How does a small helical protein grip a surface where greasy strand side chains lie among polar, glycine-containing loops? It has to cover the hydrophobic groups without leaving nearby backbone and charged atoms short of partners. Here that surface belongs to a cell wall-binding protein from Bacillus, possibly one domain of it, and the binder is an 83-residue minibinder.

Target sequence: MFDPSDPCDNNSPWLKIDGRWYLFNPGGKLVRKEGWEQSSANGKWMYWIPGNYGLATNESRVIDGVTYYFDSNGYMK

Starting binder: NEDLDNIEIQLRALRHFARNPGEAREGKKFLKLFRAFIRSVSPEAFLEYERLLKENFPKAKDEIAQIAIPIAEEYLEELKKKQ

Structure prediction before any mutation:
């Protein structure tokens, strides 16, 4: 499973834009996911920001009244 | 609108790589996605995107814009020939 933090994966569909991870399909269009997803690569949780479609990245965010912290790879701390 | 969301992120990405020329490898990956993107949207959406590219990068002084704008202009000329 691809890890968005792996700089050696030149064929990765992920790009970090203005400090936020985004996923693209082969046609160059944004993959539009929302909400919580658990990475199959490492079991860590990610949060796809509704309406933005990027991962919460290197930030804190209040989600359903709870504050969560996300590292620079988009994984919940 | 999916096409509008994609135009917005494409412009933001181009601006990001213009400001961060040290990210050459990721910029090259972006350009591959950019090439695919401009052909994947409606001609109407592409024409709007091409207009916005010129507004946001009018002098094309950033290295990545110097590559991206000719790619978009080439496709624009292809579309005109189909008229």
């Amino acid at each position: 499973m691809f890890d968005p933090s792996d700089p050696c994966d030149n064929n990765s569909p992920w790009l970090k834009i203005d400090g936020r991870w985004y996923l693209f399909n082969p046609g160059g269009k944004l993959v539009r996911k929302e909400g919580w997803e658990q990475s199959s690569a490492n079991g860590k949780w990610m949060y796809w920001i509704p309406g933005n479609y990027g991962l919460a990245t290197n930030e804190s965010r209040v989600i359903d009244g709870v504050t969560y912290y996300f590292d620079s790879n988009g994984y919940m701390k | 609108n999916e096409d509008l969301d994609n135009i917005e992120i494409q412009l933001r990405a181009l601006r990001h790589f213009a400001r961060n020329p040290g990210e050459a490898r990721e910029g090259k990956k972006f350009l591959k996605l950019f090439r695919a993107f401009i052909r994947s949207v409606s001609p109407e959406a592409f024409l709007e995107y091409e207009r916005l590219l010129k507004e946001n990068f009018p002098k094309a002084k950033d290295e990545i814009a110097q590559i991206a704008i000719p790619i978009a202009e080439e496709y624009l000329e292809e579309l005109k020939k189909k008229q």

The binder faces the site with helices 1 and 2. Every structure here is predicted, and every effect on binding is computed from the modelled interface rather than measured. Each design is made from the baseline, the best design so far, and its edits carry forward only if it ranks better.

Problem: What does F30W, in binder helix 2, do to the starting design?

Solution: The design ranks better and becomes the baseline. Both rings rest against target L15, so the larger indole may simply cover it more fully. Elsewhere, binder I9 reaches target L30, and binder R19 gains a salt bridge to target D18.

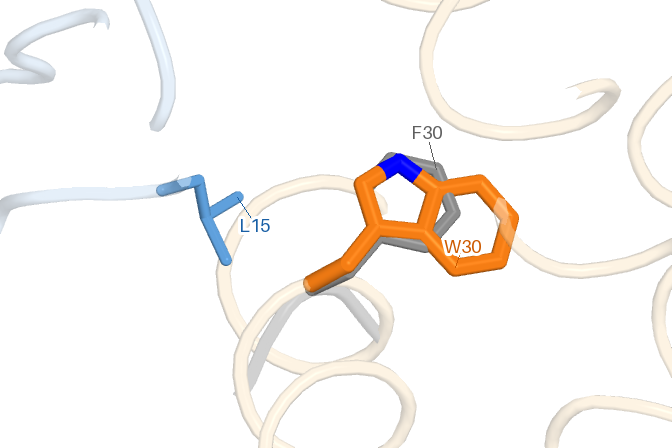
F30W beside target L15, with the old side chain gray, the new one orange and the target's residues blue. These views use one predicted model apiece and draw its polar contacts as dashes; the text counts only contacts that most of the models share.

Problem: How does E26D, which shortens an acid in helix 2, fare?

Solution: It ranks far worse, and the binder cannot be placed reliably. The glutamate only grazes target P7, W14 and L15, so its contacts do not explain so large a loss.

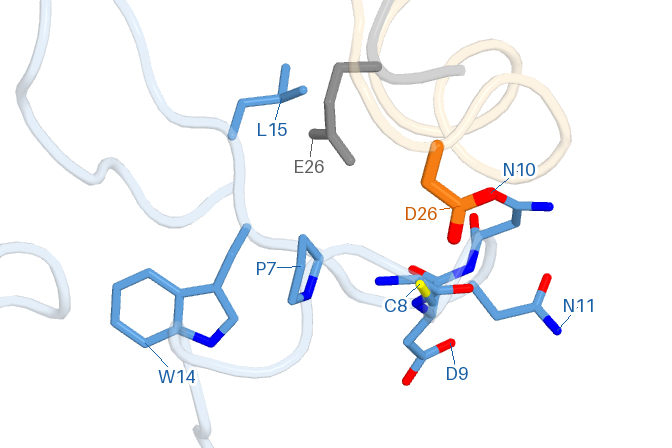
E26D laid onto the baseline's pose, near target P7, W14 and L15.

Problem: What follows from L33S, also in helix 2?

Solution: The edit is computed to be strongly unfavorable, leaving no dependable pose. The leucine lies against target L15, F24 and G28. Serine probably has too little hydrocarbon to reach across this hydrophobic patch.

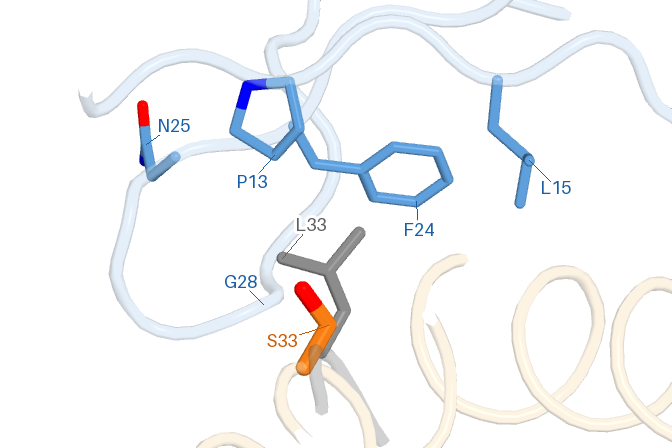
L33S among target L15, F24 and G28.

Problem: How do R25G, K29M and S40D, all in helix 2, act together?

Solution: They rank far worse, and the binder's placement becomes uncertain. In the baseline, binder R25 meets target N10, binder K29 lies along target L15 and hydrogen-bonds to the target's W14 backbone, and binder S40 skims target G27 and K29. Methionine cannot donate that bond and glycine may loosen the helix, but neither effect is isolated.

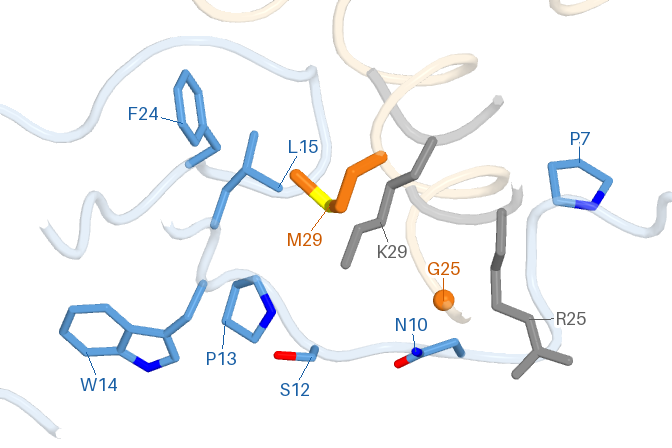
K29M and R25G near target N10, W14 and L15.

Problem: What happens when binder position 29 changes alone, with K29S?

Solution: The design ranks far worse. Serine keeps no lasting contact, giving up both target L15 and the bond to target W14. Binder R12 also leaves target I17 and D18, and binder R25 leaves target N10. Lysine seems useful for its long carbon stem and polar tip.

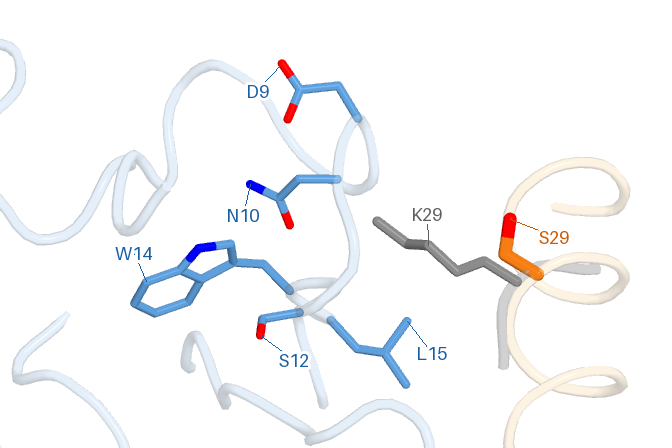
K29S beside target S12, W14 and L15.

Problem: Where do E2W and H16E in helix 1, with L33H in helix 2, leave the design?

Solution: It ranks far worse, with no trustworthy model of the complex. The edits disturb binder E2 on target R32, binder H16 on target I17 and D18, and binder L33 on its hydrophobic patch. An acid at position 16 could repel target D18, though any of the edits may contribute.

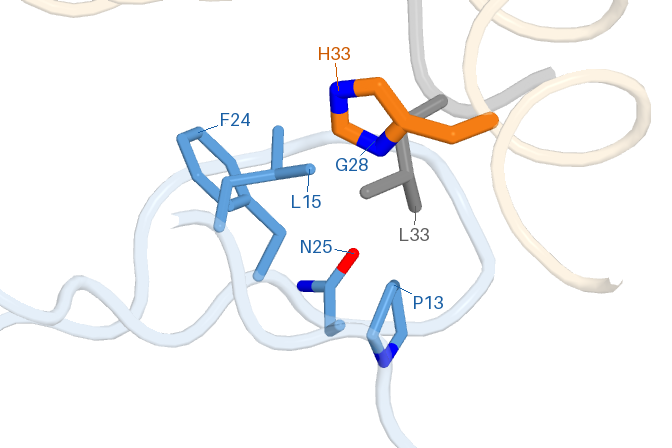
L33H near target L15, F24 and G28.

Problem: How does a ring that can donate hydrogen bonds do in helix 2, with K29H?

Solution: This is computed to be highly unfavorable. Histidine merely brushes target N10, replacing neither of lysine's contacts with target W14 and L15, and binder R25 slips off target N10. A donor without lysine's reach or steady charge appears insufficient.

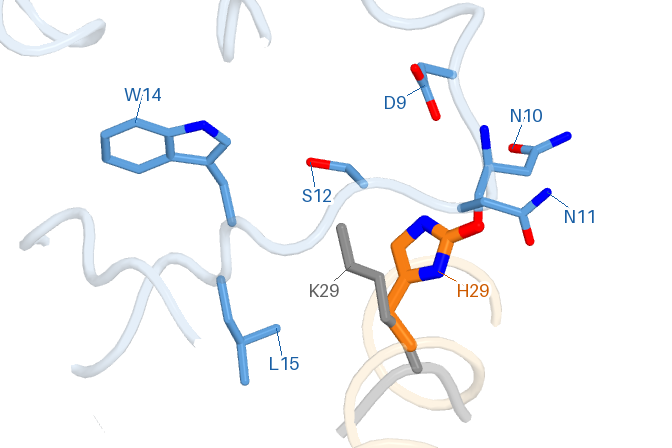
K29H near target N10, W14 and L15.

Problem: What comes of Q10H in helix 1, V41I in a loop and P70A in helix 4?

Solution: The design ranks better, and all three edits join F30W in the baseline. Histidine keeps glutamine's hydrogen bond to the target's G28 backbone, isoleucine just reaches target K29, and position 70 stays out of contact. Binder S40 gains a bond to the target's G27 backbone, while some contacts go, including binder R19's salt bridge. This comparison cannot divide the credit.

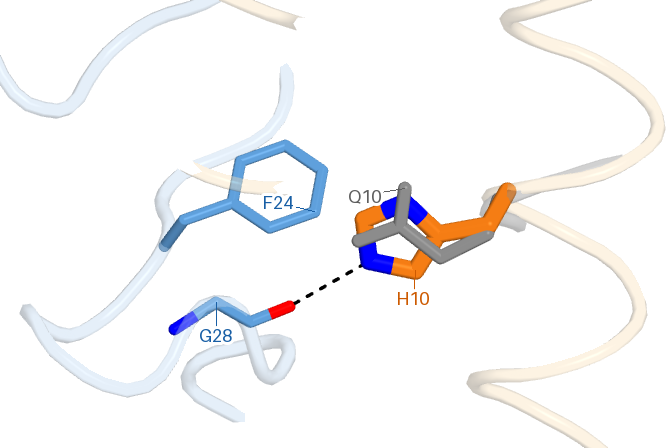
Q10H beside target F24 and G28.

Problem: What is the effect of A13E in helix 1, with K29M and F37Q in helix 2?

Solution: The combination ranks far worse and yields no reliable pose. A13E puts a charge where alanine meets hydrophobic target I17, K29M removes the amine that bonds to target W14, and F37Q takes a ring off target G28. Each is a plausible cause.

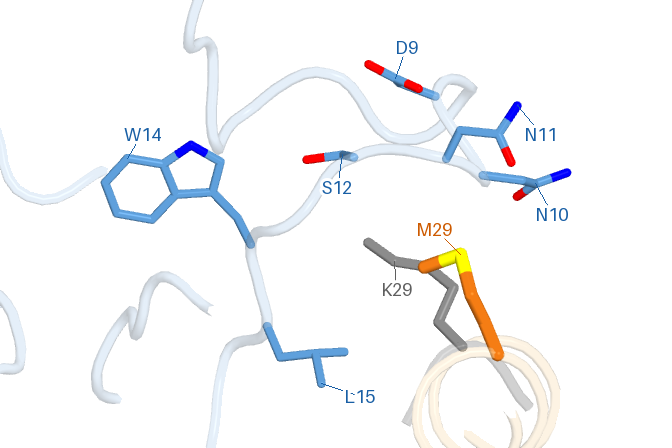
K29M laid onto the baseline's pose, near target N10, W14 and L15.

Problem: How does helix 1 take E2K, R12F and A13V?

Solution: The set is computed to be very unfavorable. Binder F12 and V13 still touch target I17, but position 12 loses its salt bridge to target D18. Binder K2 stays clear of target R32, perhaps through charge repulsion, and binder D5's salt bridge to that arginine breaks. Binder I9 also leaves target I17 and Y22.

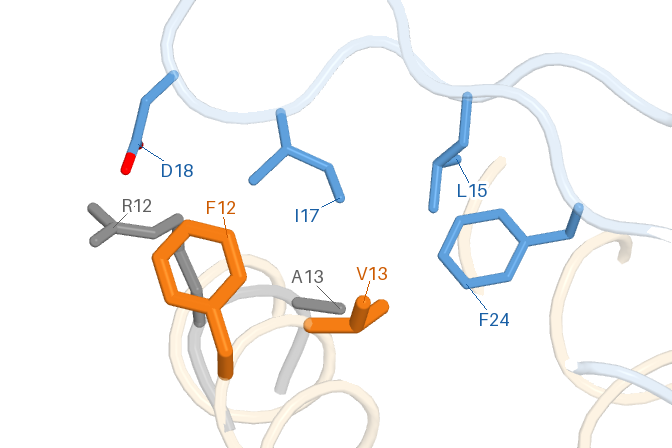
R12F and A13V near target I17 and D18.

Problem: What does I41Y do in the loop after helix 2?

Solution: It ranks worse. Tyrosine loses isoleucine's light touch on target K29. The salt bridge from binder R12 to target D18 and the bond from binder S40 to target G27 also disappear, suggesting that the bulky ring shifts the fit.

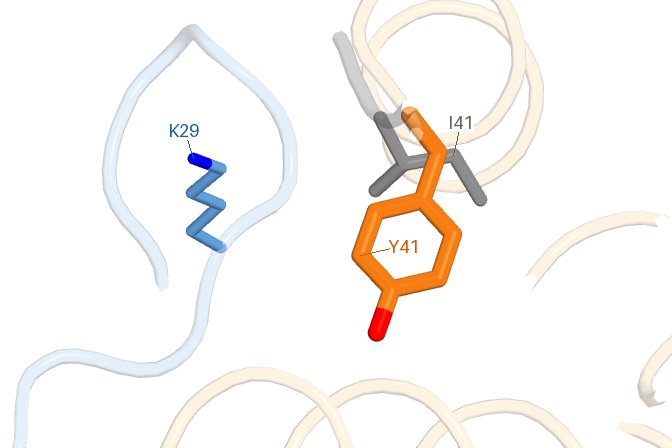
I41Y near target K29.

Problem: How do L33K, P43R and E74K, in helices 2, 3 and 4, compare with the baseline?

Solution: They rank about the same and are not kept. Binder K33 still covers target L15 and F24, adds target P13, and hydrogen-bonds to the target's S12 backbone. These gains may offset binder K29 losing target W14 and L15. Positions 43 and 74 make no lasting contact.

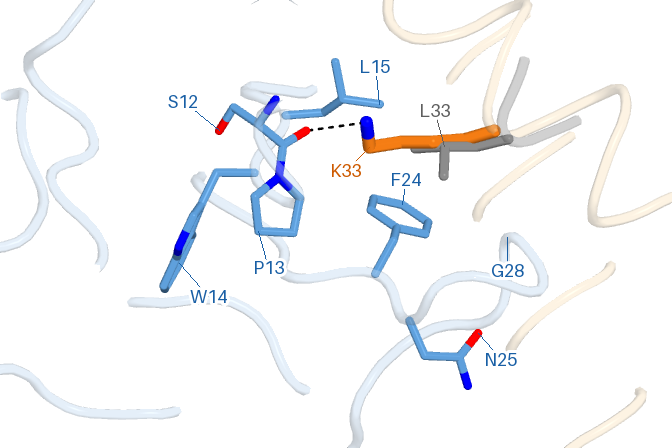
L33K among target S12, P13, L15 and F24.

Problem: What results from H10M in helix 1, with E26D and K29L in helix 2?

Solution: The design ranks far worse. Binder L29 settles against target P7, P13 and L15, and binder D26 meets target L15, but the hydrogen bonds to target W14 and G28 are gone. Extra packing seems a poor substitute, although E26D, already harmful alone, could explain the drop.

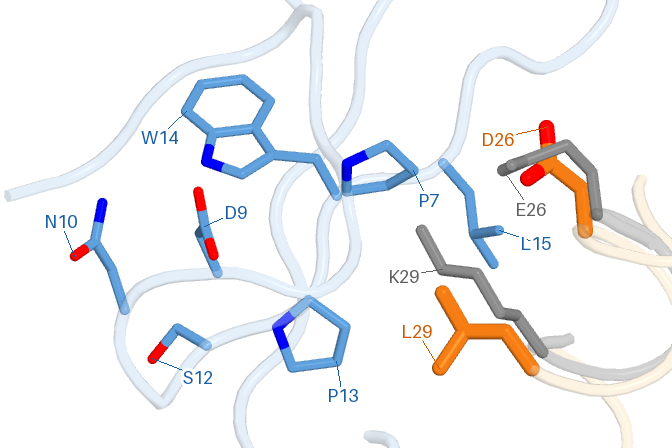
K29L and E26D near target P7, P13, W14 and L15.

Problem: Does K32R, exchanging one base for another in helix 2, matter?

Solution: The ranking is essentially unchanged, so the baseline stands. Either side chain only grazes target N11, as expected at the rim of an interface. Binder R25 gains hydrogen bonds to target P7 and N10 without evident benefit.

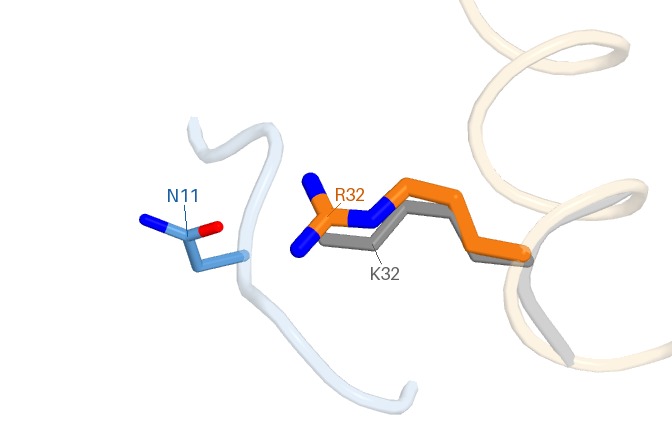
K32R beside target N11.

Problem: How does E2R in helix 1 fare alongside K32Y and L33H in helix 2?

Solution: Together they are computed to be strongly unfavorable. Binder H33 bonds to the target's S12 backbone and keeps target F24, but abandons target L15 and G28. Binder R2 hardly meets the like-charged target R32, and binder Y32 holds no contact. Weaker coverage of target L15 may matter, but it is not tested separately.

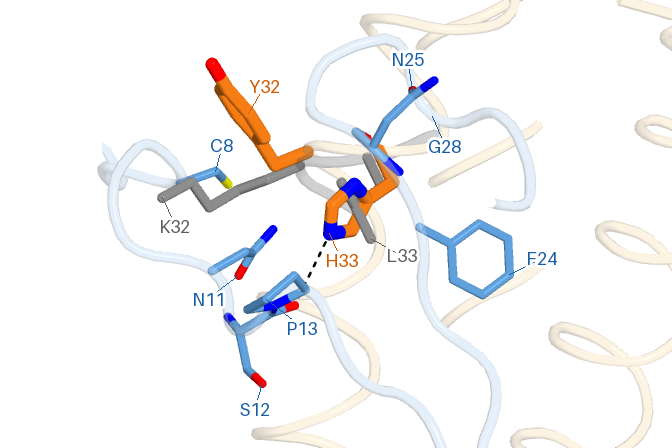
L33H and K32Y near target N11, S12 and F24, with the old binder laid onto the new pose.

Problem: What does L33K do by itself?

Solution: It ranks about level with the baseline and is not carried forward. Lysine again spans target P13, L15 and F24 and bonds to target S12, while binder K29 loses its bond to target W14. The carbon stem probably stands in for leucine, as serine cannot.

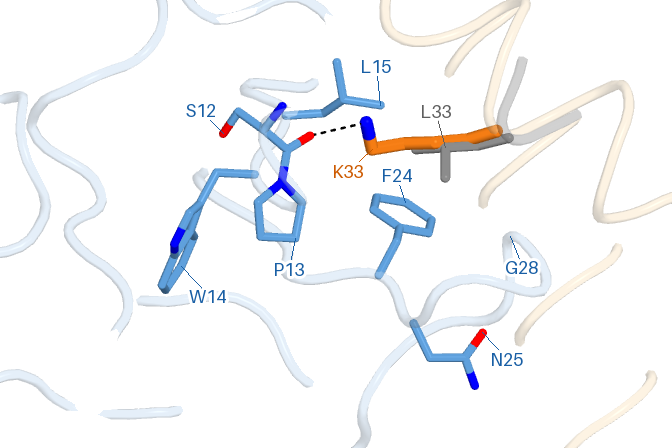
L33K near target S12, P13, L15 and F24.

Problem: What about A13M in helix 1, E23M in a loop and L33I in helix 2?

Solution: This design ranks far worse. Binder I33 keeps leucine's partners and adds target P13, while binder M23 stays out of contact. Binder M13 reaches target L15 as well as I17, but binder I9 loses target I17 and Y22. The same loss accompanies A13V, hinting that bulk at position 13 pushes helix 1 away.

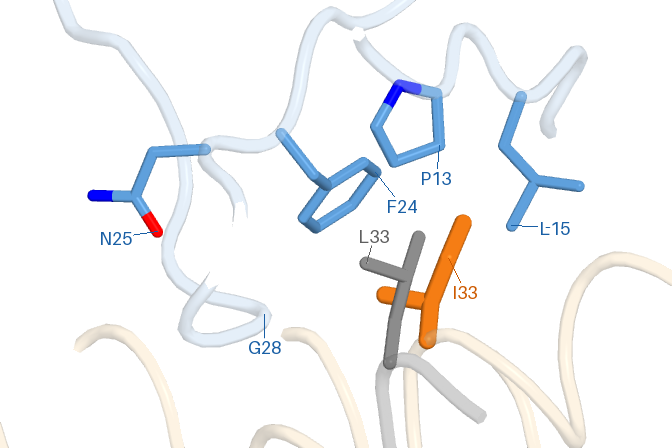
L33I among target P13, L15, F24 and G28.

Problem: What happens when H10Q restores the original residue in helix 1?

Solution: The reversal is computed to be unfavorable, which isolates a benefit from histidine in this baseline. Both residues hydrogen-bond to the target's G28 backbone, so the contacts leave the preference unexplained.

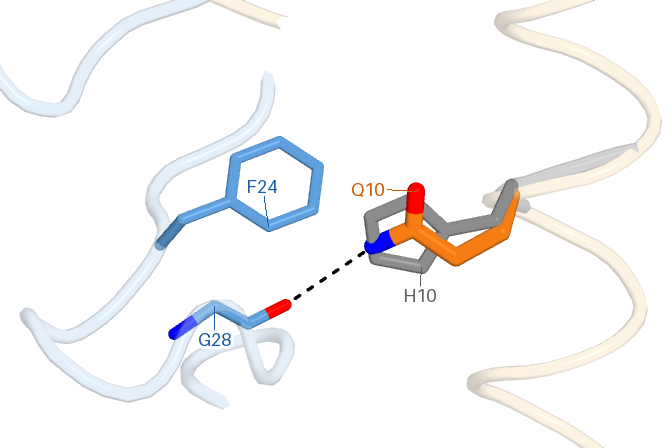
H10Q beside target F24 and G28.

Problem: How does helix 2 respond to R25M, K32L and L33I?

Solution: The design ranks worse. Binder I33 retains target L15, F24 and G28, while positions 25 and 32 lose their faint contacts with target N10 and N11. Farther off, binder R12 loses its salt bridge and binder H16 leaves target I17. The cost may be indirect, and no single edit can be blamed.

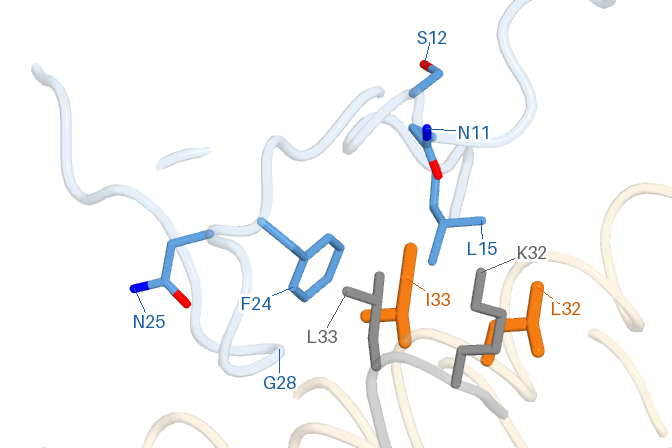
L33I and K32L near target N11, L15, F24 and G28.

The best design overall carries Q10H, F30W, V41I and P70A. It ranks far better than the start, and its interface is predicted with confidence.

Final binder: NEDLDNIEIHLRALRHFARNPGEAREGKKWLKLFRAFIRSISPEAFLEYERLLKENFPKAKDEIAQIAIAIAEEYLEELKKKQ

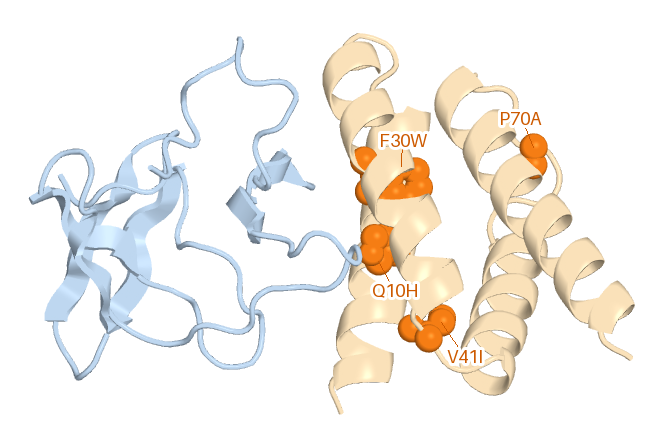
The whole final complex, with the target pale blue, the binder pale orange and the side chains that differ from the start as orange spheres.

The predictions favor a binder that covers target L15, I17 and F24 while hydrogen-bonding to the surrounding backbone. On binder helix 2, that means tryptophan at 30, lysine at 29, and a side chain with enough hydrocarbon reach at 33, either leucine or lysine. Glutamate is preferred to aspartate at 26, for reasons the contacts do not reveal. Binder A36, F37 and S40 hold the target's loop at G27 and G28.

On binder helix 1, the predictions favor histidine over glutamine at 10. They also support a hydrophobic residue at 9, a small one at 13, arginine at 12 and histidine at 16 facing target D18, and acids at 2 and 5 facing target R32, though this evidence comes from contacts and combined edits.

The models argue against serine or histidine at binder position 29, serine at 33 and tyrosine at 41, and less directly against placing like charges opposite target D18 or R32. Added packing alone does not promise better predicted binding, so check what each edit costs along the other helix.